The target is a DUF1330 domain-containing protein from Paenibacillaceae.

Target sequence: MNAYALMVEYRIEEEARADYLALIGRLAEGGVPVSLYEGTDQPNLFVEIWPAASEEEARACQEERLSERSPWVGIGGMVAGGRSRIHAWTFKPSLGRRPLA

Starting binder sequence: SKYREEAREYVRESQAKLDRGEELSFREVFRILYAVMLYISVLIMEGELPRELIEEMIRLLRSLRERYGGKKERIRENAEQALRILEAQQ

Folding the sequences together gives this model.
Amino acid sequence: MNAYALMVEYRIEEEARADYLALIGRLAEGGVPVSLYEGTDQPNLFVEIWPAASEEEARACQEERLSERSPWVGIGGMVAGGRSRIHAWTFKPSLGRRPLA
Amino acid sequence: SKYREEAREYVRESQAKLDRGEELSFREVFRILYAVMLYISVLIMEGELPRELIEEMIRLLRSLRERYGGKKERIRENAEQALRILEAQQ
């Protein structure tokens, strides 16, 4: 049961879109538990949702995901405005104590 | 891995264009920058980013920054970001 989450948000340069989708596809083949979303009204705005079982796990996921040793580091070179425009937040369950599926 | 050899070939071919004085458009420079970032990520994931390939990538990125970074700020910024990432792997 993974009721907590790390959310990572960024906008991908239009020119990098094809490379970004290729990269995220290869990273996802490694079996990572990320869900990827793109804005319905904002093309190239992407959100990663990483499930976590606790606040501690969500924060550890954030540290790993943003590490310069992480295999996710290449995304930073594709982000509009540079890697400083990658935003990350941890989230806890808000509606009651029962985890969302 | 095949990605390591593919990346090495790509980096060497890209460097060869610069070494022979071929002028690249900004679009072509960005294609190289994005491809290098993709290879860096994939090779980190596979544990297949050896020191000699890092050095070749650094040389390529420095060449791009020197020739195009003063003409286009985004090229300079992207090249510098990739360089920082590669230096952190050493």

All structures and binding effects described here are computed, not measured.

The first variant is I44->Y, in the binder's helix 2, where the isoleucine rests on the target's P71. Following this edit, the complex shows severely impaired predicted binding. The tyrosine still meets P71, but the binder's S41 loses its contact with target L23 and its hydrogen bond to the G74 backbone. The larger ring probably disturbs how the helix sits.

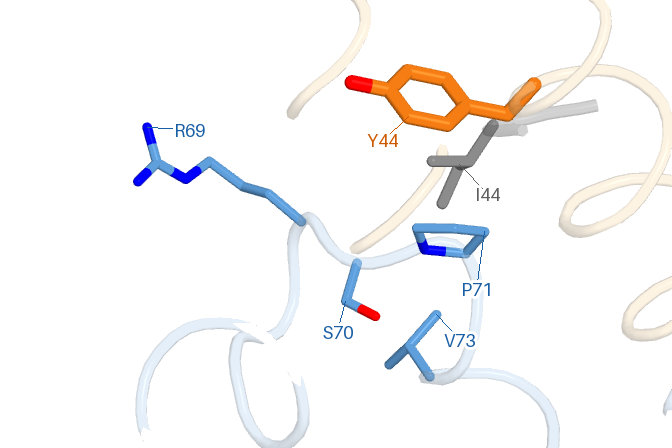
I44->Y beside target R69, S70, P71 and V73, with the old side chain in gray, the new one in orange and the target in blue. Here and below, any dashes link polar atoms that lie close in one sampled model; a bond that most other predictions lack is treated as absent in the text.

Q81->N shortens a helix 4 glutamine that lies against the target's G76 and R83. For predicted binding, the edit is beneficial, and this becomes the best design so far. The asparagine hydrogen-bonds to R83, and the binder's R84 now leans on that arginine too. The shorter amide may be well placed to accept the bond.

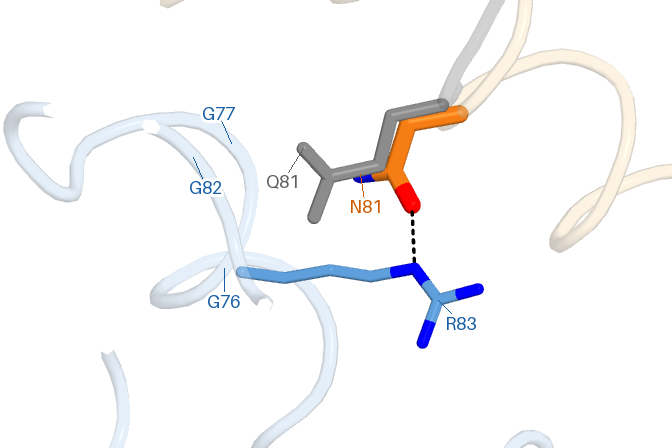
Q81->N with target G76, G77, G82 and R83.

S41->T + V42->Y changes two neighbors in helix 2. The serine touches the target's L23 and hydrogen-bonds to the backbone of P71 and G74, while the valine contacts R26. The variant's predicted affinity decreases sharply, and no reliable binding mode emerges. Threonine's methyl group or tyrosine's ring could crowd the interface, but the pair cannot tell us which.

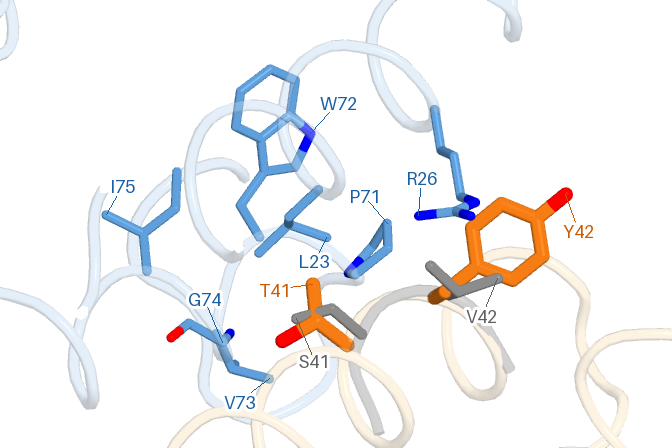
S41->T + V42->Y laid onto the earlier design's pose, with target L23, R26 and P71 through I75.

S41->A alone removes the hydroxyl from that same serine, the partner of the target's P71 and G74 backbone. The modelled complex shows greatly impaired binding, with no well-defined placement of the binder. Alanine adds no bulk, so the missing hydrogen bonds are the likely cause.

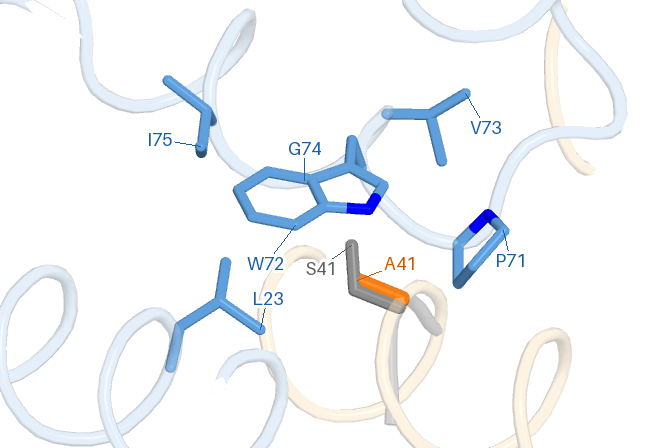
S41->A laid onto the earlier design's pose, with target L23 and P71 through I75.

In L38->D + Q89->L, the helix 2 leucine being replaced covers the target's D19, A22 and L23, and the helix 4 glutamine hydrogen-bonds to the E68 backbone. For predicted binding, the pair is very harmful. The aspartate forms a salt bridge with target R26, and the new leucine lies against R69. These gains apparently cannot repay the lost nonpolar packing, the lost hydrogen bond, or both.

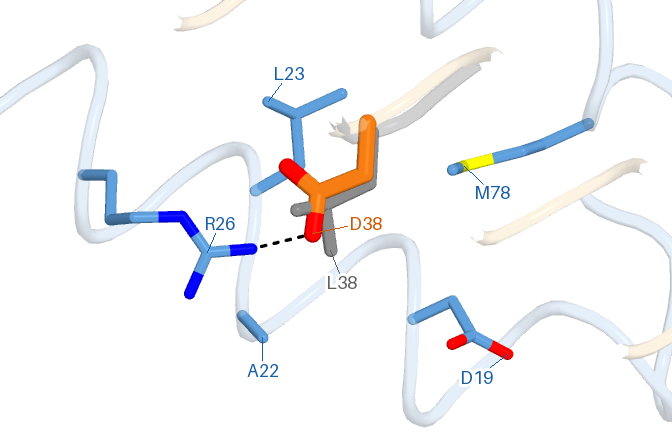
L38->D with target D19, A22, L23, R26 and M78.

Y34->F + N81->Q takes the hydroxyl off a helix 2 tyrosine that sits on the target's E15, A16, D19 and M78, and restores glutamine where asparagine bonds to R83. Predicted affinity increases, making this the best design so far. The phenylalanine keeps the tyrosine's partners and adds E13, while the glutamine settles against G82 and R83. The binder's F30 and R74 now engage target E15, and its M37 reaches M78. Since glutamine at 81 was the weaker option earlier, the phenylalanine probably supplies the gain, perhaps by seating more closely, though it is never tried alone.

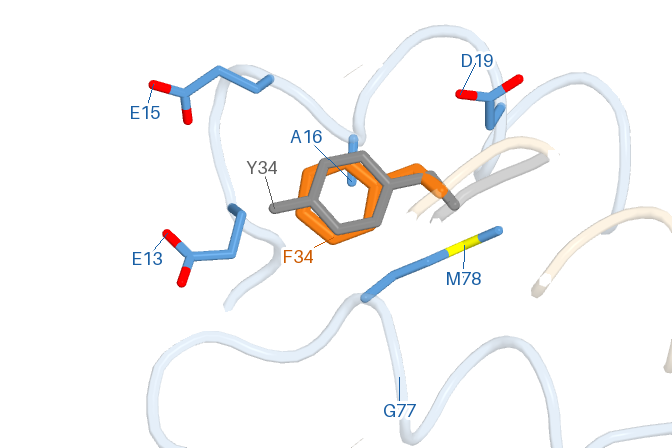
Y34->F with target E13, E15, A16, D19, G77 and M78.

I40->Y + A88->Y enlarges two binder residues. I40, in helix 2, only grazes the target's V73 and G74; A88, in helix 4, touches E68 and makes a backbone hydrogen bond to R69. Following these edits, predicted binding is badly impaired, and the binder finds no convincing position. At least one of the sites may lack room for a ring.

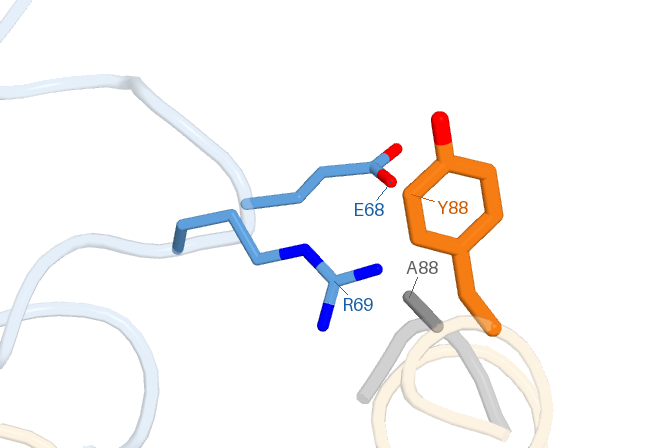
A88->Y laid onto the earlier design's pose, with target E68 and R69.

L38->M replaces a leucine that now packs against the target's L23. For computed binding, the edit is essentially inconsequential, and it is not kept. Methionine contacts D19 instead, so one modest contact seems to be traded for another.

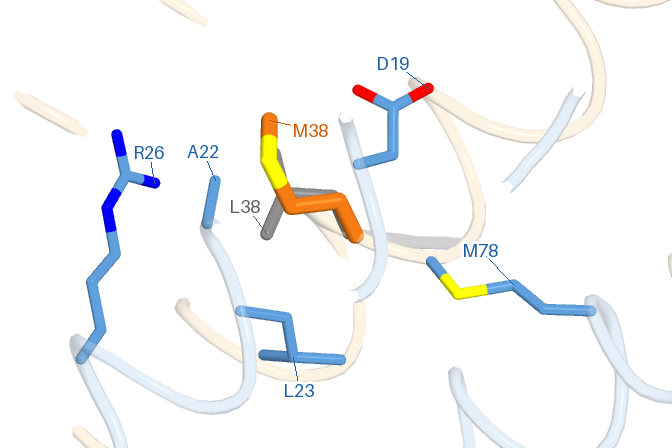
L38->M with target D19, A22, L23, R26 and M78.

R84->W removes a positive charge in helix 4 that sits close to the target's own R83. The variant's predicted affinity is roughly maintained, and the arginine stays. Tryptophan lies against target E68 and R83, yet neither this packing nor relief of the repulsion brings a clear gain, suggesting that the position contributes little.

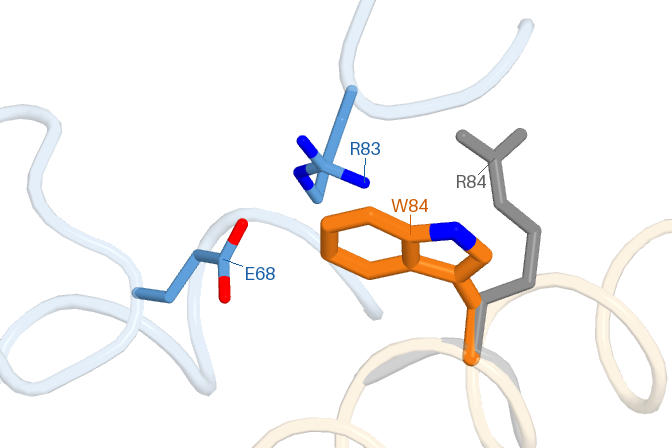
R84->W with target E68 and R83.

A88->V enlarges the alanine beside the target's E68 and R69. The modelled complex shows much the same binding, and the edit is not carried forward. Valine preserves the backbone hydrogen bond and packs against both residues. That bond needs no particular side chain, which may explain the tolerance.

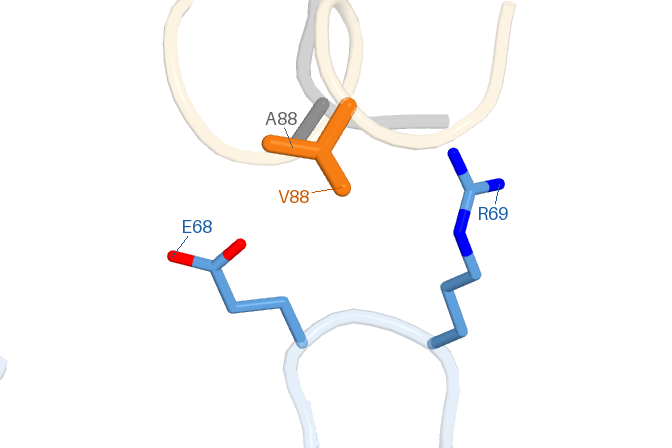
A88->V with target E68 and R69.

R31->F replaces a helix 2 arginine that makes only glancing contact with the target's D19. For predicted binding, this is very harmful, leaving no dependable model of the complex. So light a contact hardly explains the loss. However, R31 forms a salt bridge with D19 in some of the other models, and its charge may matter near this acidic patch.

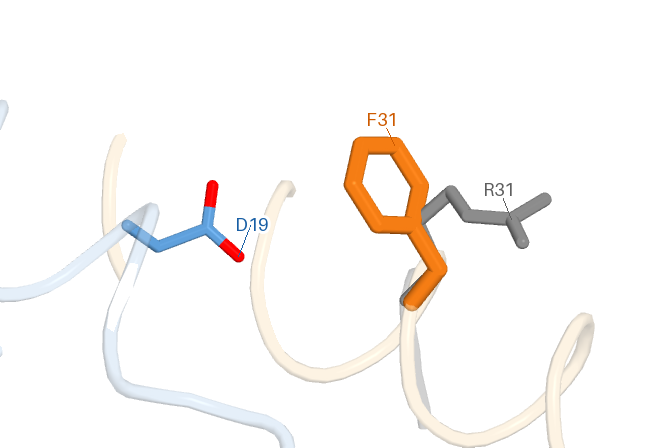
R31->F laid onto the earlier design's pose, with target D19.

Q81->H puts a ring where the binder's glutamine meets target G82 and R83. Predicted affinity decreases steeply. The histidine looks well connected, hydrogen-bonding to the V73 and G77 backbone and touching G76 and R83. Over in helix 2, however, F30 loses target E15, F34 loses E13 and M37 loses G77. The rigid ring may gain its contacts at that helix's expense.

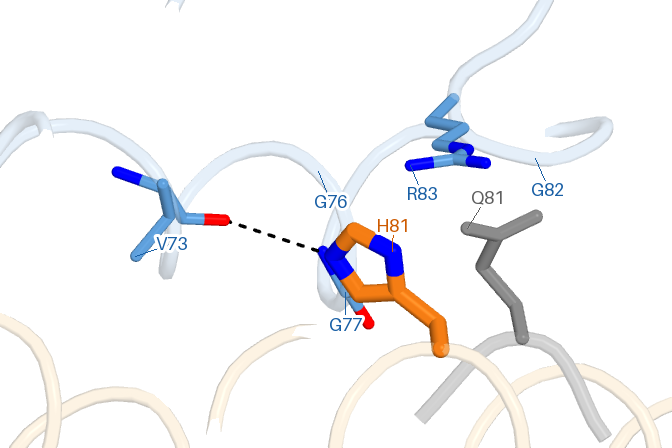
Q81->H with target V73, G76, G77, G82 and R83.

M37->A truncates a helix 2 methionine that lies across the target's G74, G77 and M78. Following the edit, the complex shows far weaker predicted binding and an uncertain arrangement. Glycines leave a shallow hollow on a helix surface, which methionine can presumably fill and alanine cannot reach.

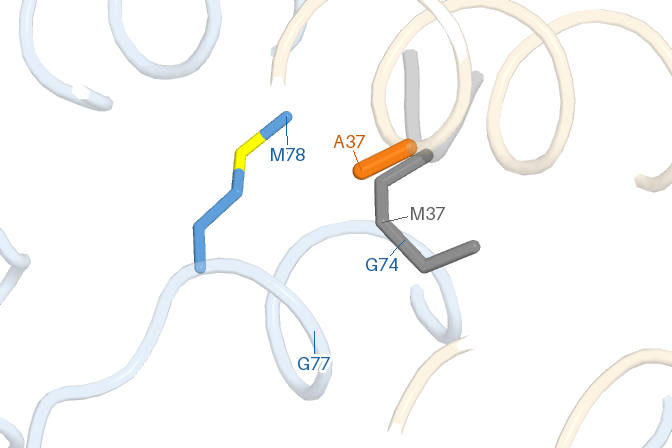
M37->A laid onto the earlier design's pose, with target G74, G77 and M78.

S41->Q + Q81->D lengthens the serine that bonds to the target's P71 and G74 backbone, and puts an acid in place of the glutamine against G82 and R83. For modelled binding, the combination is highly damaging. The binder adopts a different pose, with Q41 against target V32 and D81 making no lasting contact. Glutamine may be too long for the serine's niche, although the aspartate could also contribute.

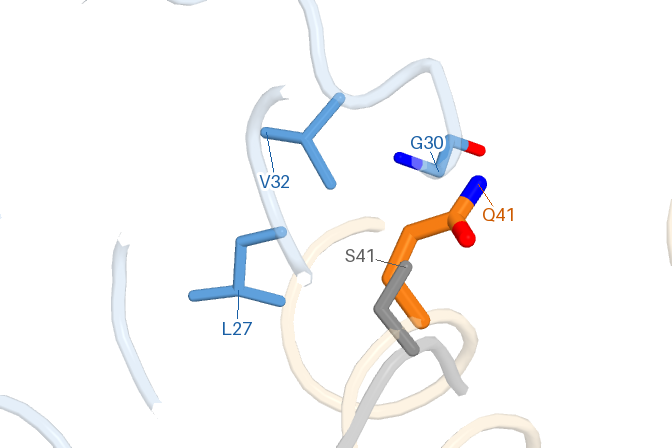
S41->Q with the old binder laid onto the new pose, showing target L27, G30 and V32.

I44->S makes the binder residue on target P71 small and polar. The variant's predicted affinity falls markedly, and its position on the target is unresolved. With tyrosine also faring poorly here, the proline seems to need a nonpolar partner of about isoleucine's size.

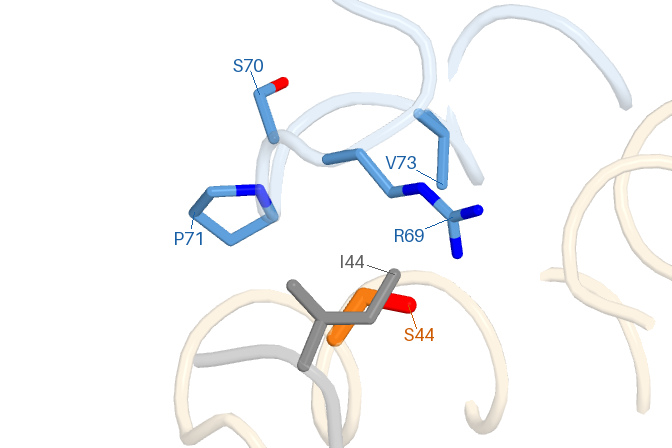
I44->S laid onto the earlier design's pose, with target R69, S70, P71 and V73.

L38->F offers an aromatic ring in place of the leucine on the target's L23. The complex shows improved predicted binding, and this is now the best design so far. Phenylalanine spans both A22 and L23, probably covering this nonpolar patch more fully than leucine or methionine does.

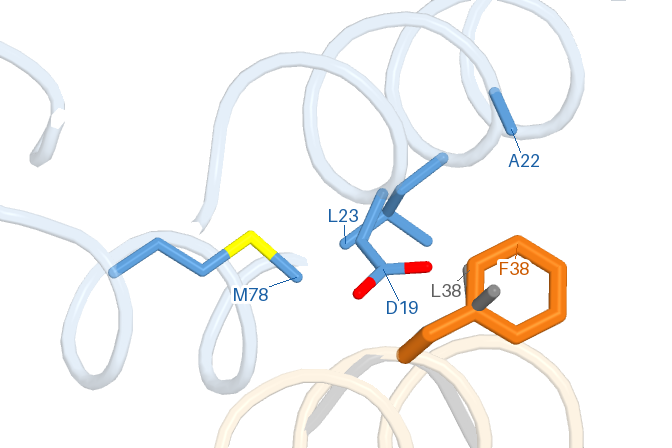
L38->F with target D19, A22, L23 and M78.

M37->T + I44->Y alters both the methionine over the target's G74, G77 and M78 and the isoleucine on P71. For predicted binding, the pair is very harmful. Threonine only brushes G74 and M78, while tyrosine leaves P71 to touch S70 and hydrogen-bond to the R69 backbone. The binder's F30 and R74 also lose target E15, and its N78 loses a hydrogen bond to E13. Shortening 37 and enlarging 44 were each costly before, so both may contribute.

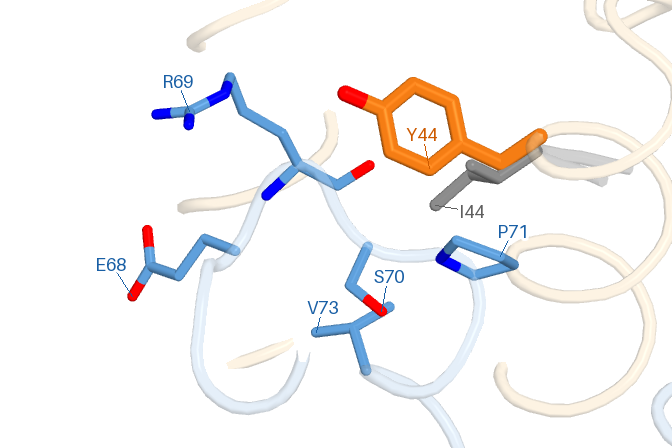
I44->Y with target E68, R69, S70, P71 and V73.

F38->Y adds a hydroxyl to the binder's ring on target A22 and L23. Predicted affinity is about maintained, so phenylalanine stays. Tyrosine keeps both contacts and extends to R26, suggesting that the ring does the useful work and the hydroxyl is merely accommodated.

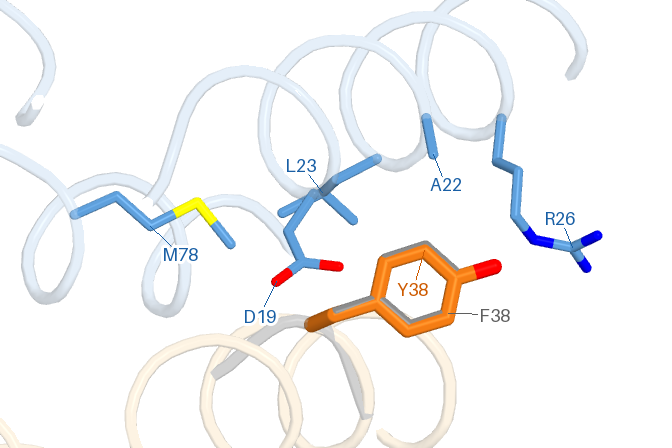
F38->Y with target D19, A22, L23, R26 and M78.

R74->L + Q81->R changes two helix 4 residues: the arginine forms salt bridges with the target's E13 and E15, and the glutamine lies against G82 and R83. Following these edits, predicted binding is severely impaired, with no credible docked arrangement. Losing the salt bridges or placing a positive charge beside R83 could each be responsible.

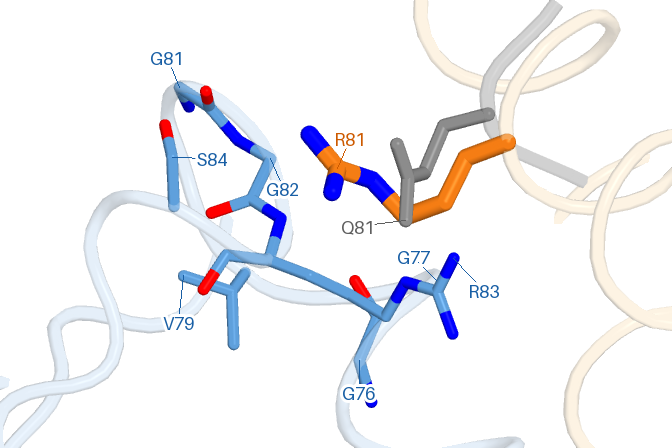
Q81->R laid onto the earlier design's pose, with target G76, G77, G82 and R83 among the residues drawn.

The best design overall carries Y34->F + L38->F, with position 81 back at its original glutamine. It is predicted to bind far better than the starting design, through a confidently modelled interface.

Final binder sequence: SKYREEAREYVRESQAKLDRGEELSFREVFRILFAVMFYISVLIMEGELPRELIEEMIRLLRSLRERYGGKKERIRENAEQALRILEAQQ

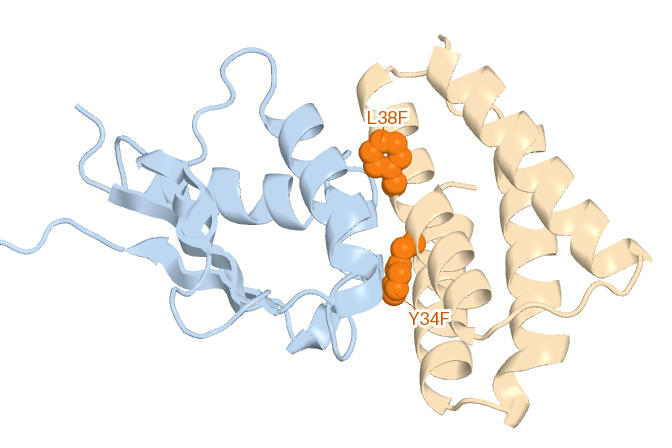
The final complex, with the target in pale blue, the binder in pale orange and the side chains that differ from the start as orange spheres.

The predictions favor a binder whose helix 2 presents a closely fitted, mostly nonpolar face. They favor phenylalanine at 34 over the target's A16, D19 and M78, a long methionine at 37 across G74 and G77, and phenylalanine or tyrosine at 38 on A22 and L23. Position 41 appears to need serine's small hydroxyl for the target's P71 and G74 backbone, and 44 a medium-sized nonpolar residue on P71. The binder's M45 and Y3 also contact target R26, though neither is varied.

Around that face, the models favor keeping the binder's R31 and R74 toward the target's acidic E13, E15 and D19, and a neutral amide at 81 beside R83. Positions 84 and 88 are more forgiving, accepting tryptophan and valine respectively without clear gain. The predictions argue against shortening 37, replacing serine 41, putting a bulky ring or a small polar residue at 44, and placing histidine at 81. Charges at 38 or 81 are also suspect, although they appear only alongside other edits. A new hydrogen bond or salt bridge is not expected to help much if it costs the packing along helix 2.